Q: How can a small protein grip a site made of strands and loops, where many lysines and arginines surround a few nonpolar and aromatic side chains? My target is an HNH nuclease domain-containing protein from Twortvirinae.

Target: MNYDIKKLNENFRNIHSRYYIDSNGVVYTSISQNTKKIFVEGRKVNINKFRRENITELNNTNKLIIKIPETNNKYYMLNDGTILQRIKTVKKTHGAIYVCLILVDGRDRGTYKSLSRLVAGSFLGSVEGKEVHHKDRDRTNNKVSNLEILTFEEHRSKDSYKEKHPNLMSND

Starting minibinder: MEKKYFRLKYDGKDHYFLVEYDEESKTYHIQEDGGPPIEIEGVDDMDDEDIYRFLENFLEELEEN

Modelled complex:
């Protein structure tokens, strides 16, 4: 699978270092093998065997992500042996997708973050003080290719102008 | 906004969440007794069904992590 993946805290410093995000809009958490046994349908997953058989030292700068088979798409591995678990998201009715993350501000708390802002902020540039626009207007499509970062005024102009002057675009 | 309790049965156990919406910051503040605080930032006011979806997602993530 050829897509970019990176740590979330490279661009969001208050987010715990365990989290990763890819350019397709999937968020992961790294997990430790020493403290957590992993079960799928009551069977222990042999992560150590998979890691030993699949770890590679590539001469490229890009990380490779490999799905761990027979885990119902829950577990993945980076080529360096880091084990990742896919994080489930939640969709607001008629709205954007959110993901729950742990912050590093001295309290253990869950904070829901907009997935589009995480993707855009990781791969396109700073989203601070700006809005993220979905090019196809589908708020569930958070591939980086479907996102752009706009100022608040630019975003309002794209949406409000059509609603305020509906006939201007169609010359009706 | 008025504080409101949401009851959610998850994995055979009842959970009670105290939910408050701050309209100025557009942030939900959610607390279960003995649990970690939860924030949902940058959202318009949600209906109860949306709130239940977020609470269920949180419990699923807490169980897995």
């Amino acid at each position: 699978m050829n897509y970019d993946i990176k740590k979330l805290n490279e661009n969001f410093r208050n987010i715990h270092s365990r989290y990763y995000i890819d350019s397709n809009g999937v968020v992961y958490t790294s997990i430790s093998q020493n403290t957590k046994k992993i079960f799928v349908e009551g069977r222990k997953v042999n992560i150590n065997k998979f890691r030993r058989e699949n770890i590679t030292e590539l001469n490229n700068t890009n990380k490779l992500i490999i799905k761990i088979p027979e885990t119902n798409n829950k577990y993945y591995m980076l080529n360096d042996g880091t084990i990742l678990q896919r994080i489930k998201t939640v969709k607001k009715t008629h709205g954007a997708i959110y993901v729950c993350l742990i912050l590093v501000d001295g309290r253990d708390r869950g904070t829901y973050k907009s997935l589009s802002r995480l993707v855009a902020g990781s791969f396109l540039g700073s989203v601070e003080g700006k809005e993220v626009h979905h090019k196809d207007r589908d708020r569930t499509n958070n591939k980086v290719s479907n996102l752009e970062i706009l100022t608040f005024e630019e975003h309002r102009s794209k949406d409000s102008y059509k609603e305020k002057h509906p006939n201007l675009m169609s010359n009706d | 906004m008025e504080k409101k309790y949401f009851r959610l049965k998850y994995d055979g156990k009842d959970h009670y969440f105290l939910v408050e919406y701050d309209e100025e910051s557009k942030t939900y503040h959610i607390q279960e007794d003995g649990g970690p605080p939860i924030e949902i930032e940058g959202v318009d006011d949600m209906d109860d069904e949306d709130i239940y979806r977020f609470l269920e997602n949180f419990l699923e993530e807490l169980e897995e992590n």

A: The starting binder pairs a strand with the target's backbone and lays a helix across target V90 and Y112. All structures and binding changes here are computed predictions, not measurements. Each mutant is built from and compared with the reference, the best design so far. Substitutions are always in the binder, and residue numbers above 65 always belong to the target.

Q: What do R53V and E64I do?

A: Predicted binding is reduced. On the helix, valine loses R53's hydrogen bonds to T93 and the K91 backbone. Isoleucine rests against Q85 but gives up E64's salt bridges to K74 and K88. Either loss of polar contacts could be responsible.

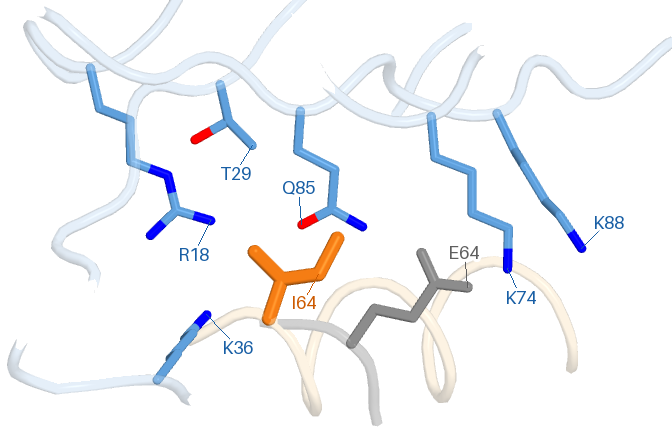
E64I is shown near target K36, K74, Q85 and K88, with the old side chain gray, the new orange and target residues blue. These views use one predicted model apiece and draw its polar contacts as dashes; the description keeps to bonds found in a majority of the models.

Q: And I38L with R53K?

A: This mutant ranks lower. Leucine keeps the strand's contact with Y112 and adds G110. Lysine still bonds to T93 but not to the K91 backbone, so positive charge alone may not replace arginine's branched tip.

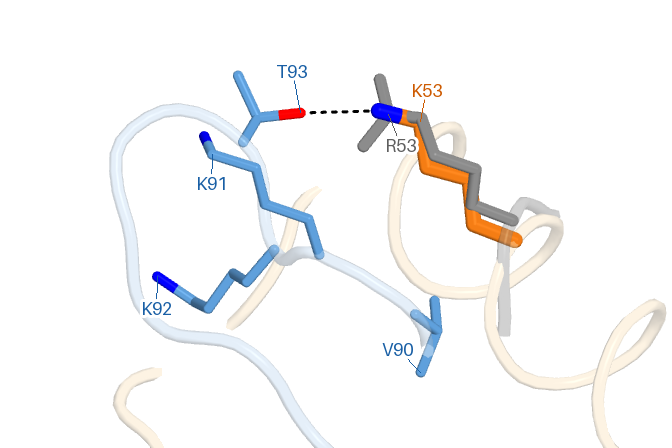
R53K is shown with target V90, K91, K92 and T93.

Q: What about D50P and F58E?

A: Predicted binding is greatly reduced, with no reliable placement of the binder. In the reference helix, D50 lies against K92 and hydrogen-bonds to T93. Proline cannot supply those side-chain bonds, while glutamate replaces a nonpolar ring with a charge near Y112.

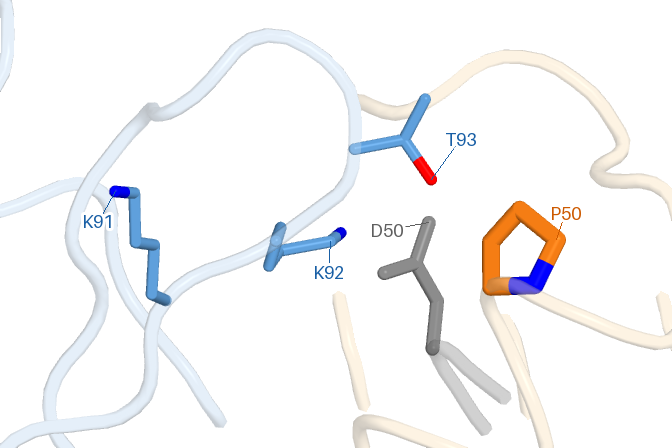
D50P is shown beside target K91, K92 and T93.

Q: How do R53F and E60M fare?

A: They rank far lower, and the binding geometry is uncertain. Phenylalanine cannot reproduce R53's hydrogen bonds. Binder E60 only grazes K88, making position 53 the likelier cause, though neither substitution is isolated.

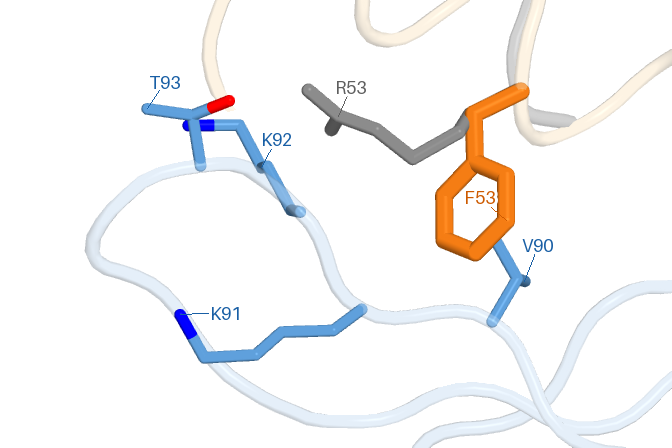
R53F is overlaid on the reference pose near target K91 and T93.

Q: What follows from E39D and D50T?

A: The mutant is a much poorer predicted binder, without a dependable pose. E39 pairs with the backbone of G110 and Y112 and forms a salt bridge to R109. Shorter aspartate may strain that bridge, and threonine may miss D50's bonds to T93.

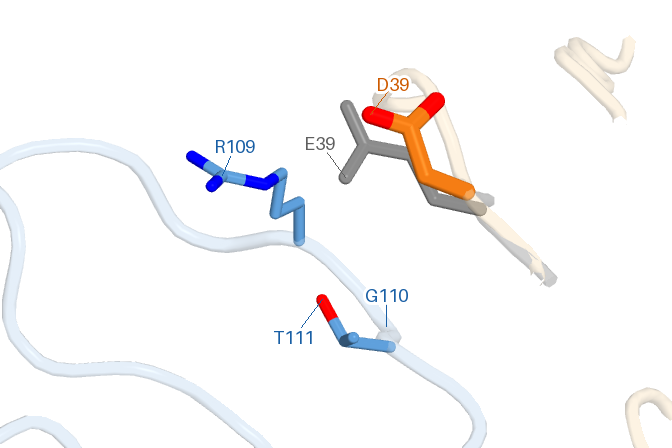
E39D is overlaid on the reference pose beside target R109, G110 and T111.

Q: And I40L with E60K?

A: The pair is predicted to be very harmful, leaving the complex ill-defined. I40 meets Y112 from the strand, where leucine's different branching may fit poorly. Lysine at 60 could also repel nearby K88.

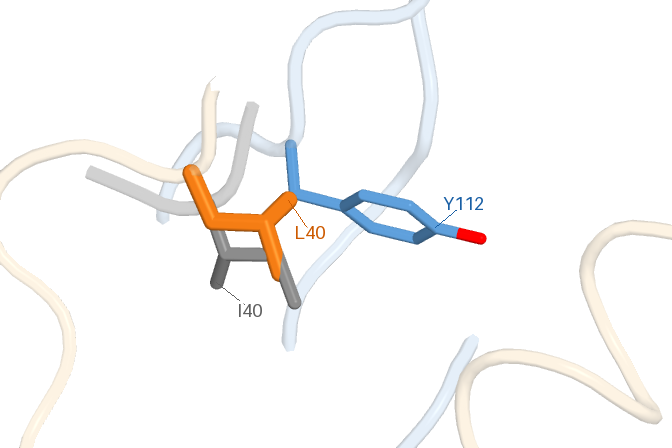
I40L is overlaid on the reference pose by target Y112.

Q: What happens with M46L and F54S?

A: Predicted binding falls sharply, and no clear pose emerges. F54 nestles among V90, K92, Y98 and Y112, so small, polar serine probably leaves a hollow. Leucine may also alter the loop contact that M46 makes with K92.

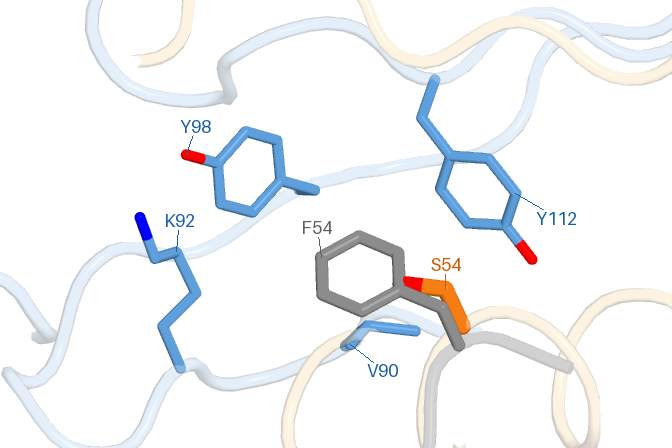
F54S is shown among target V90, K92, Y98 and Y112.

Q: How about I40V and V43I?

A: This mutant ranks far lower and cannot be placed reliably. I40 touches Y112, and V43 in the following loop touches Y98. Removing a carbon from one and adding it to the other may upset a close fit, but the contacts don't explain so large a drop.

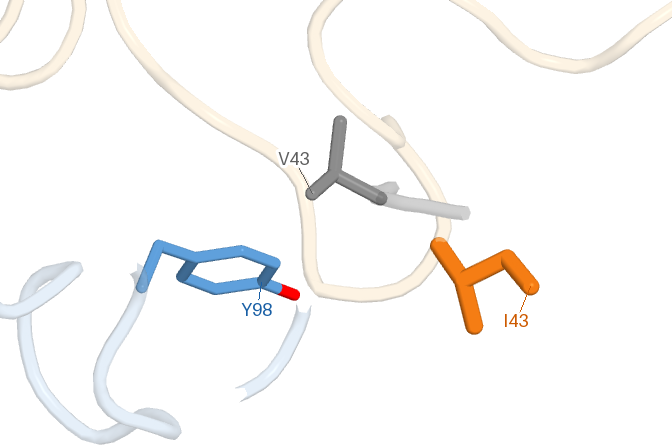
V43I is overlaid on the reference pose by target Y98.

Q: What do P37A and M46A do?

A: Predicted binding is essentially unchanged, so the reference stays. A37 loses proline's contact with R109 but keeps the backbone bond to G110. A46 scarcely reaches K92, while binder V43 and D45 gain contacts there, perhaps compensating.

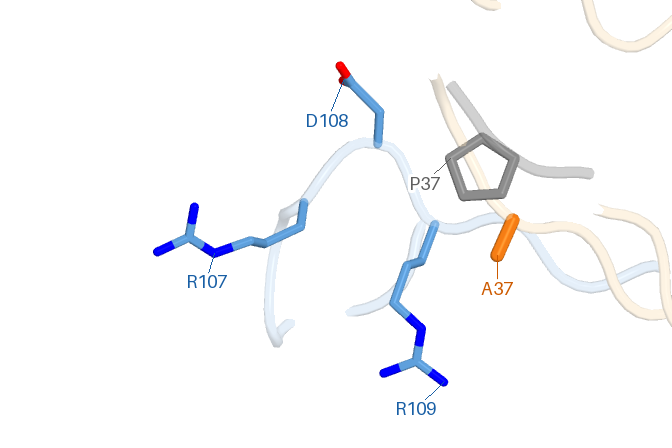
P37A is shown beside target R107, D108 and R109.

Q: And D50P with E60G?

A: They make a much poorer predicted binder, with no trustworthy pose. Proline again removes the carboxylate facing T93. Position 60 hardly meets the target, but flexible glycine could destabilize the helix.

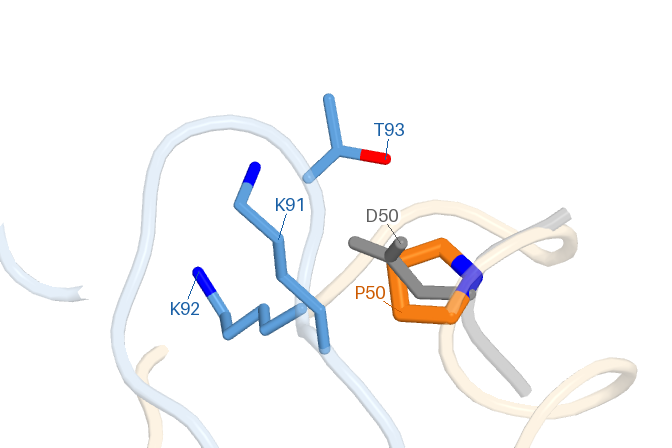
D50P is overlaid on the reference pose near target K91, K92 and T93.

Q: What about D50L and F58M?

A: Predicted binding is strongly reduced, and the arrangement is uncertain. Leucine resembles aspartate in shape, but its side chain cannot hydrogen-bond to T93. Methionine may support the helix near Y112 less well than F58's ring.

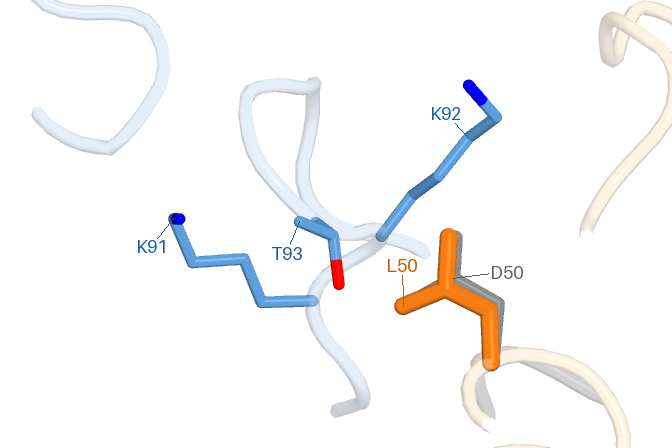
D50L is overlaid on the reference pose near target K91, K92 and T93.

Q: How do P37L and E61R fare?

A: Predicted binding is improved, and this mutant becomes the reference. L37 retains proline's contacts with R109 and G110. E61 bonds to the K88 backbone, whereas arginine lies against C100 and hydrogen-bonds to its backbone and to target Y19. That longer reach plausibly helps, although the two substitutions are not separated.

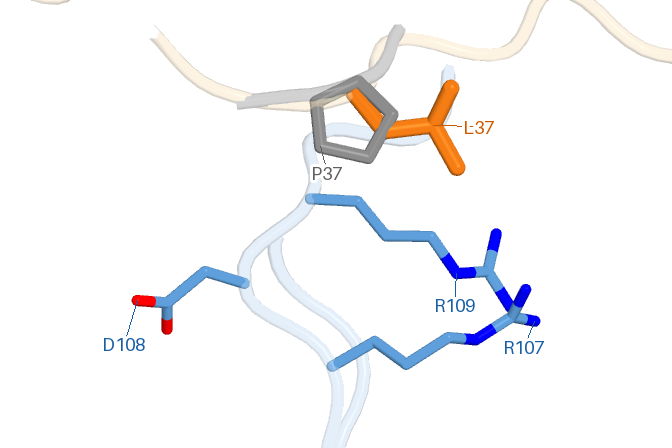
P37L is shown beside target R107, D108 and R109.

Q: What happens with F54Y and R61Q?

A: The mutant ranks far lower. Tyrosine keeps V90, Y98 and Y112 but loses K92. Glutamine retains the bond to the C100 backbone, yet loses the packing there and the bond to target Y19. The added hydroxyl or the shorter, neutral side chain could be responsible.

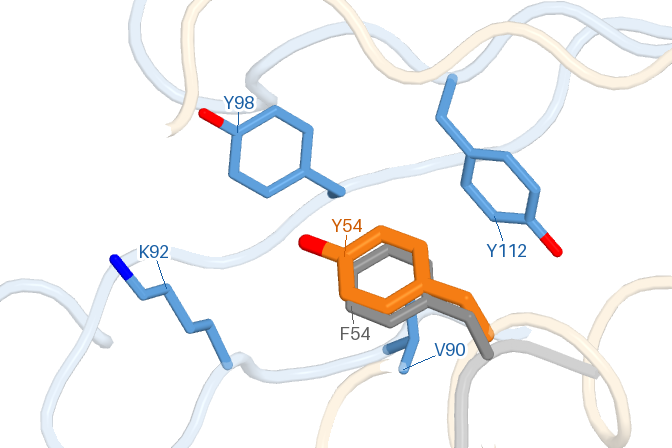
F54Y is shown among target V90, K92, Y98 and Y112.

Q: And H29Y with N57A?

A: Together they are predicted to be very harmful. Binder position 29 makes no lasting target contact either way. N57 hydrogen-bonds to the T89 backbone and Y112 while touching V90 and Y112. Alanine keeps only V90, so losing that polar link is the likelier cause.

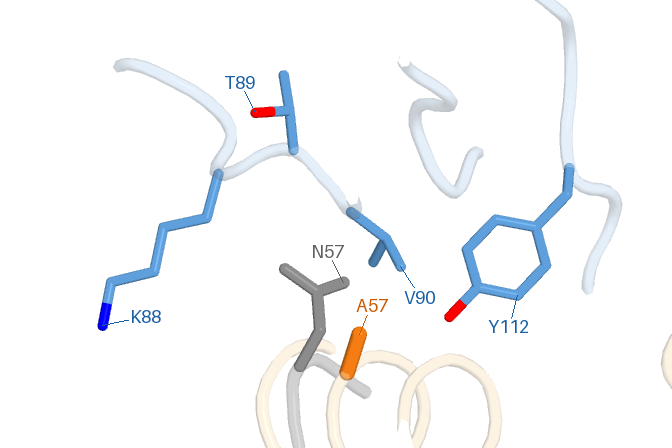
N57A is shown with target K88, T89, V90 and Y112.

Q: What do I38F and E39S do?

A: They give a much better predicted binder, which becomes the reference. F38 covers G110 as well as Y112. Serine trades the R109 salt bridge for hydrogen bonds to D108 and T111, preserving the backbone pairing. Nearby, L37's backbone bond shifts from G110 to R109, and binder P36 now touches R109. A broad ring beside a small polar residue may seat the strand better, but the credit belongs to the pair.

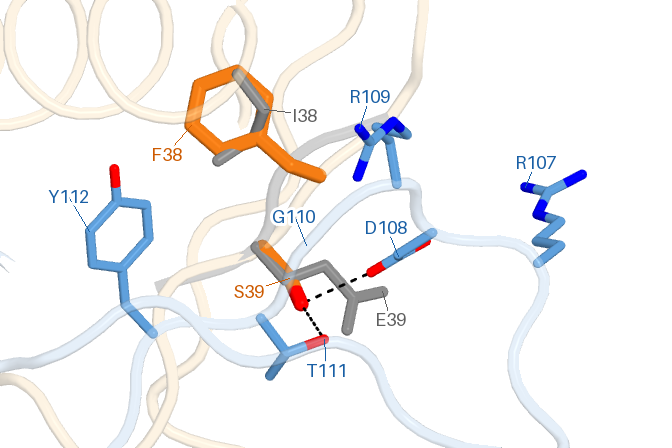
I38F and E39S are shown along target R107 through Y112.

Q: How about L37E and N57H?

A: Predicted binding is reduced. Glutamate keeps the backbone bond to R109 but loses leucine's contact with R107 and sits against D108, where like charges may repel. Histidine keeps V90 and Y112 but bonds to the backbone of K88 instead of T89. Binder R61 also loses its bond to C100.

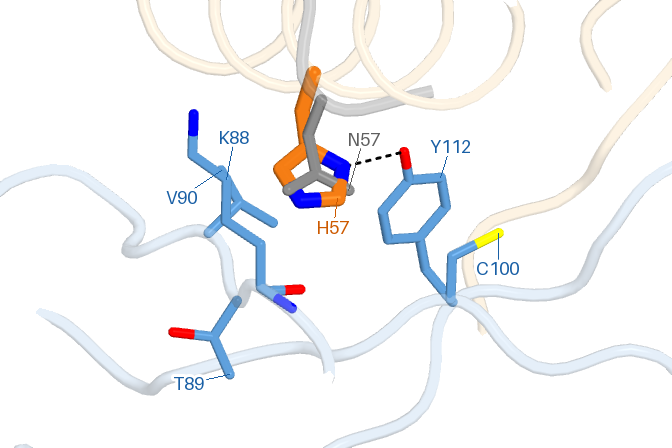
N57H is shown with target K88, T89, V90 and Y112.

Q: And S39N with E60Q?

A: This mutant ranks far lower. Asparagine preserves the backbone pairing and a bond to T111 but loses D108, while position 60 still only brushes K88. Binder G42, R61 and L62 also lose contacts, suggesting that a bulkier residue at 39 may disturb the wider fit.

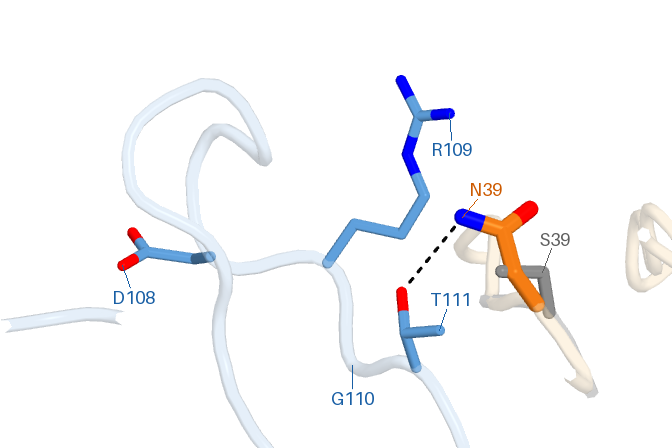
S39N is shown beside target D108, R109, G110 and T111.

Q: What follows from L37Y and F38K?

A: Predicted binding drops steeply, with no reliable pose. Lysine replaces the ring covering G110 and Y112, bringing positive charge to an already basic surface. Tyrosine may also crowd R107 and D108, where leucine rests.

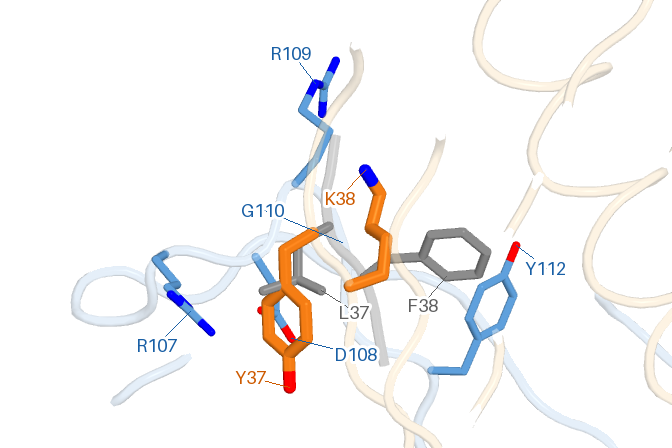
L37Y and F38K are overlaid on the reference pose near target R107, D108, G110 and Y112.

Q: What about R53I and R61I?

A: The result is a far poorer predicted binder whose position is unresolved. R53 hydrogen-bonds to T93 and the K91 backbone, while R61 touches I87 and bonds to the C100 backbone. Isoleucine lacks both the reach and the polar tip, which probably matters at one or both sites.

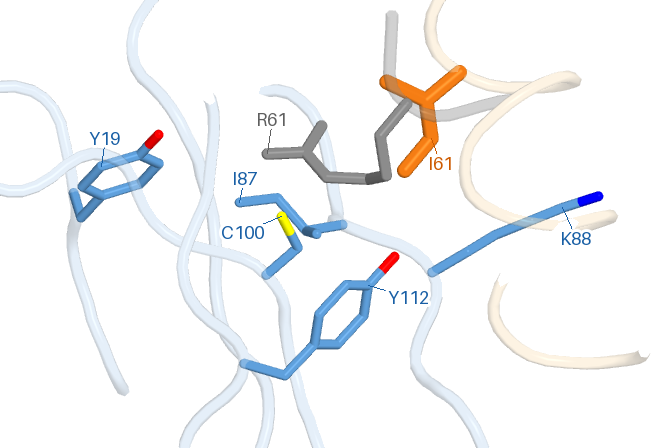
R61I is overlaid on the reference pose near target Y19, I87 and C100.

Q: Which design is best overall?

A: The one carrying P37L, I38F, E39S and E61R ranks far above the start, with a confidently predicted interface.

Its sequence: MEKKYFRLKYDGKDHYFLVEYDEESKTYHIQEDGGPLFSIEGVDDMDDEDIYRFLENFLERLEEN

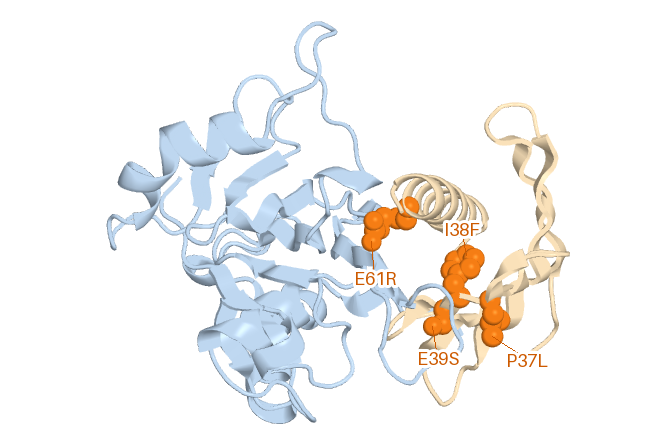
The final complex has the target pale blue and the binder pale orange, with side chains that differ from the start as orange spheres.

Q: What does this target want from a binder?

A: The predictions favor a strand paired with the backbone of target R109, G110 and Y112, carrying leucine at 37, an aromatic ring at 38, a small hydrogen-bonding residue at 39 and isoleucine at 40. Alongside it, they favor a helix that sets F54 against V90, Y98 and Y112. Around that ring, D50, R53, N57 and R61 offer polar side chains that reach the target's backbone.

Fit appears to matter more than simply opposing the site's positive charge, since both improved mutants give up a glutamate. The predictions argue against nonpolar replacements at 50 and 53, small residues at 54 and 57, lysine at 38, and assuming that similar side chains are interchangeable at 40 and 43. Because every mutant carries two substitutions, these preferences for single positions remain inferences.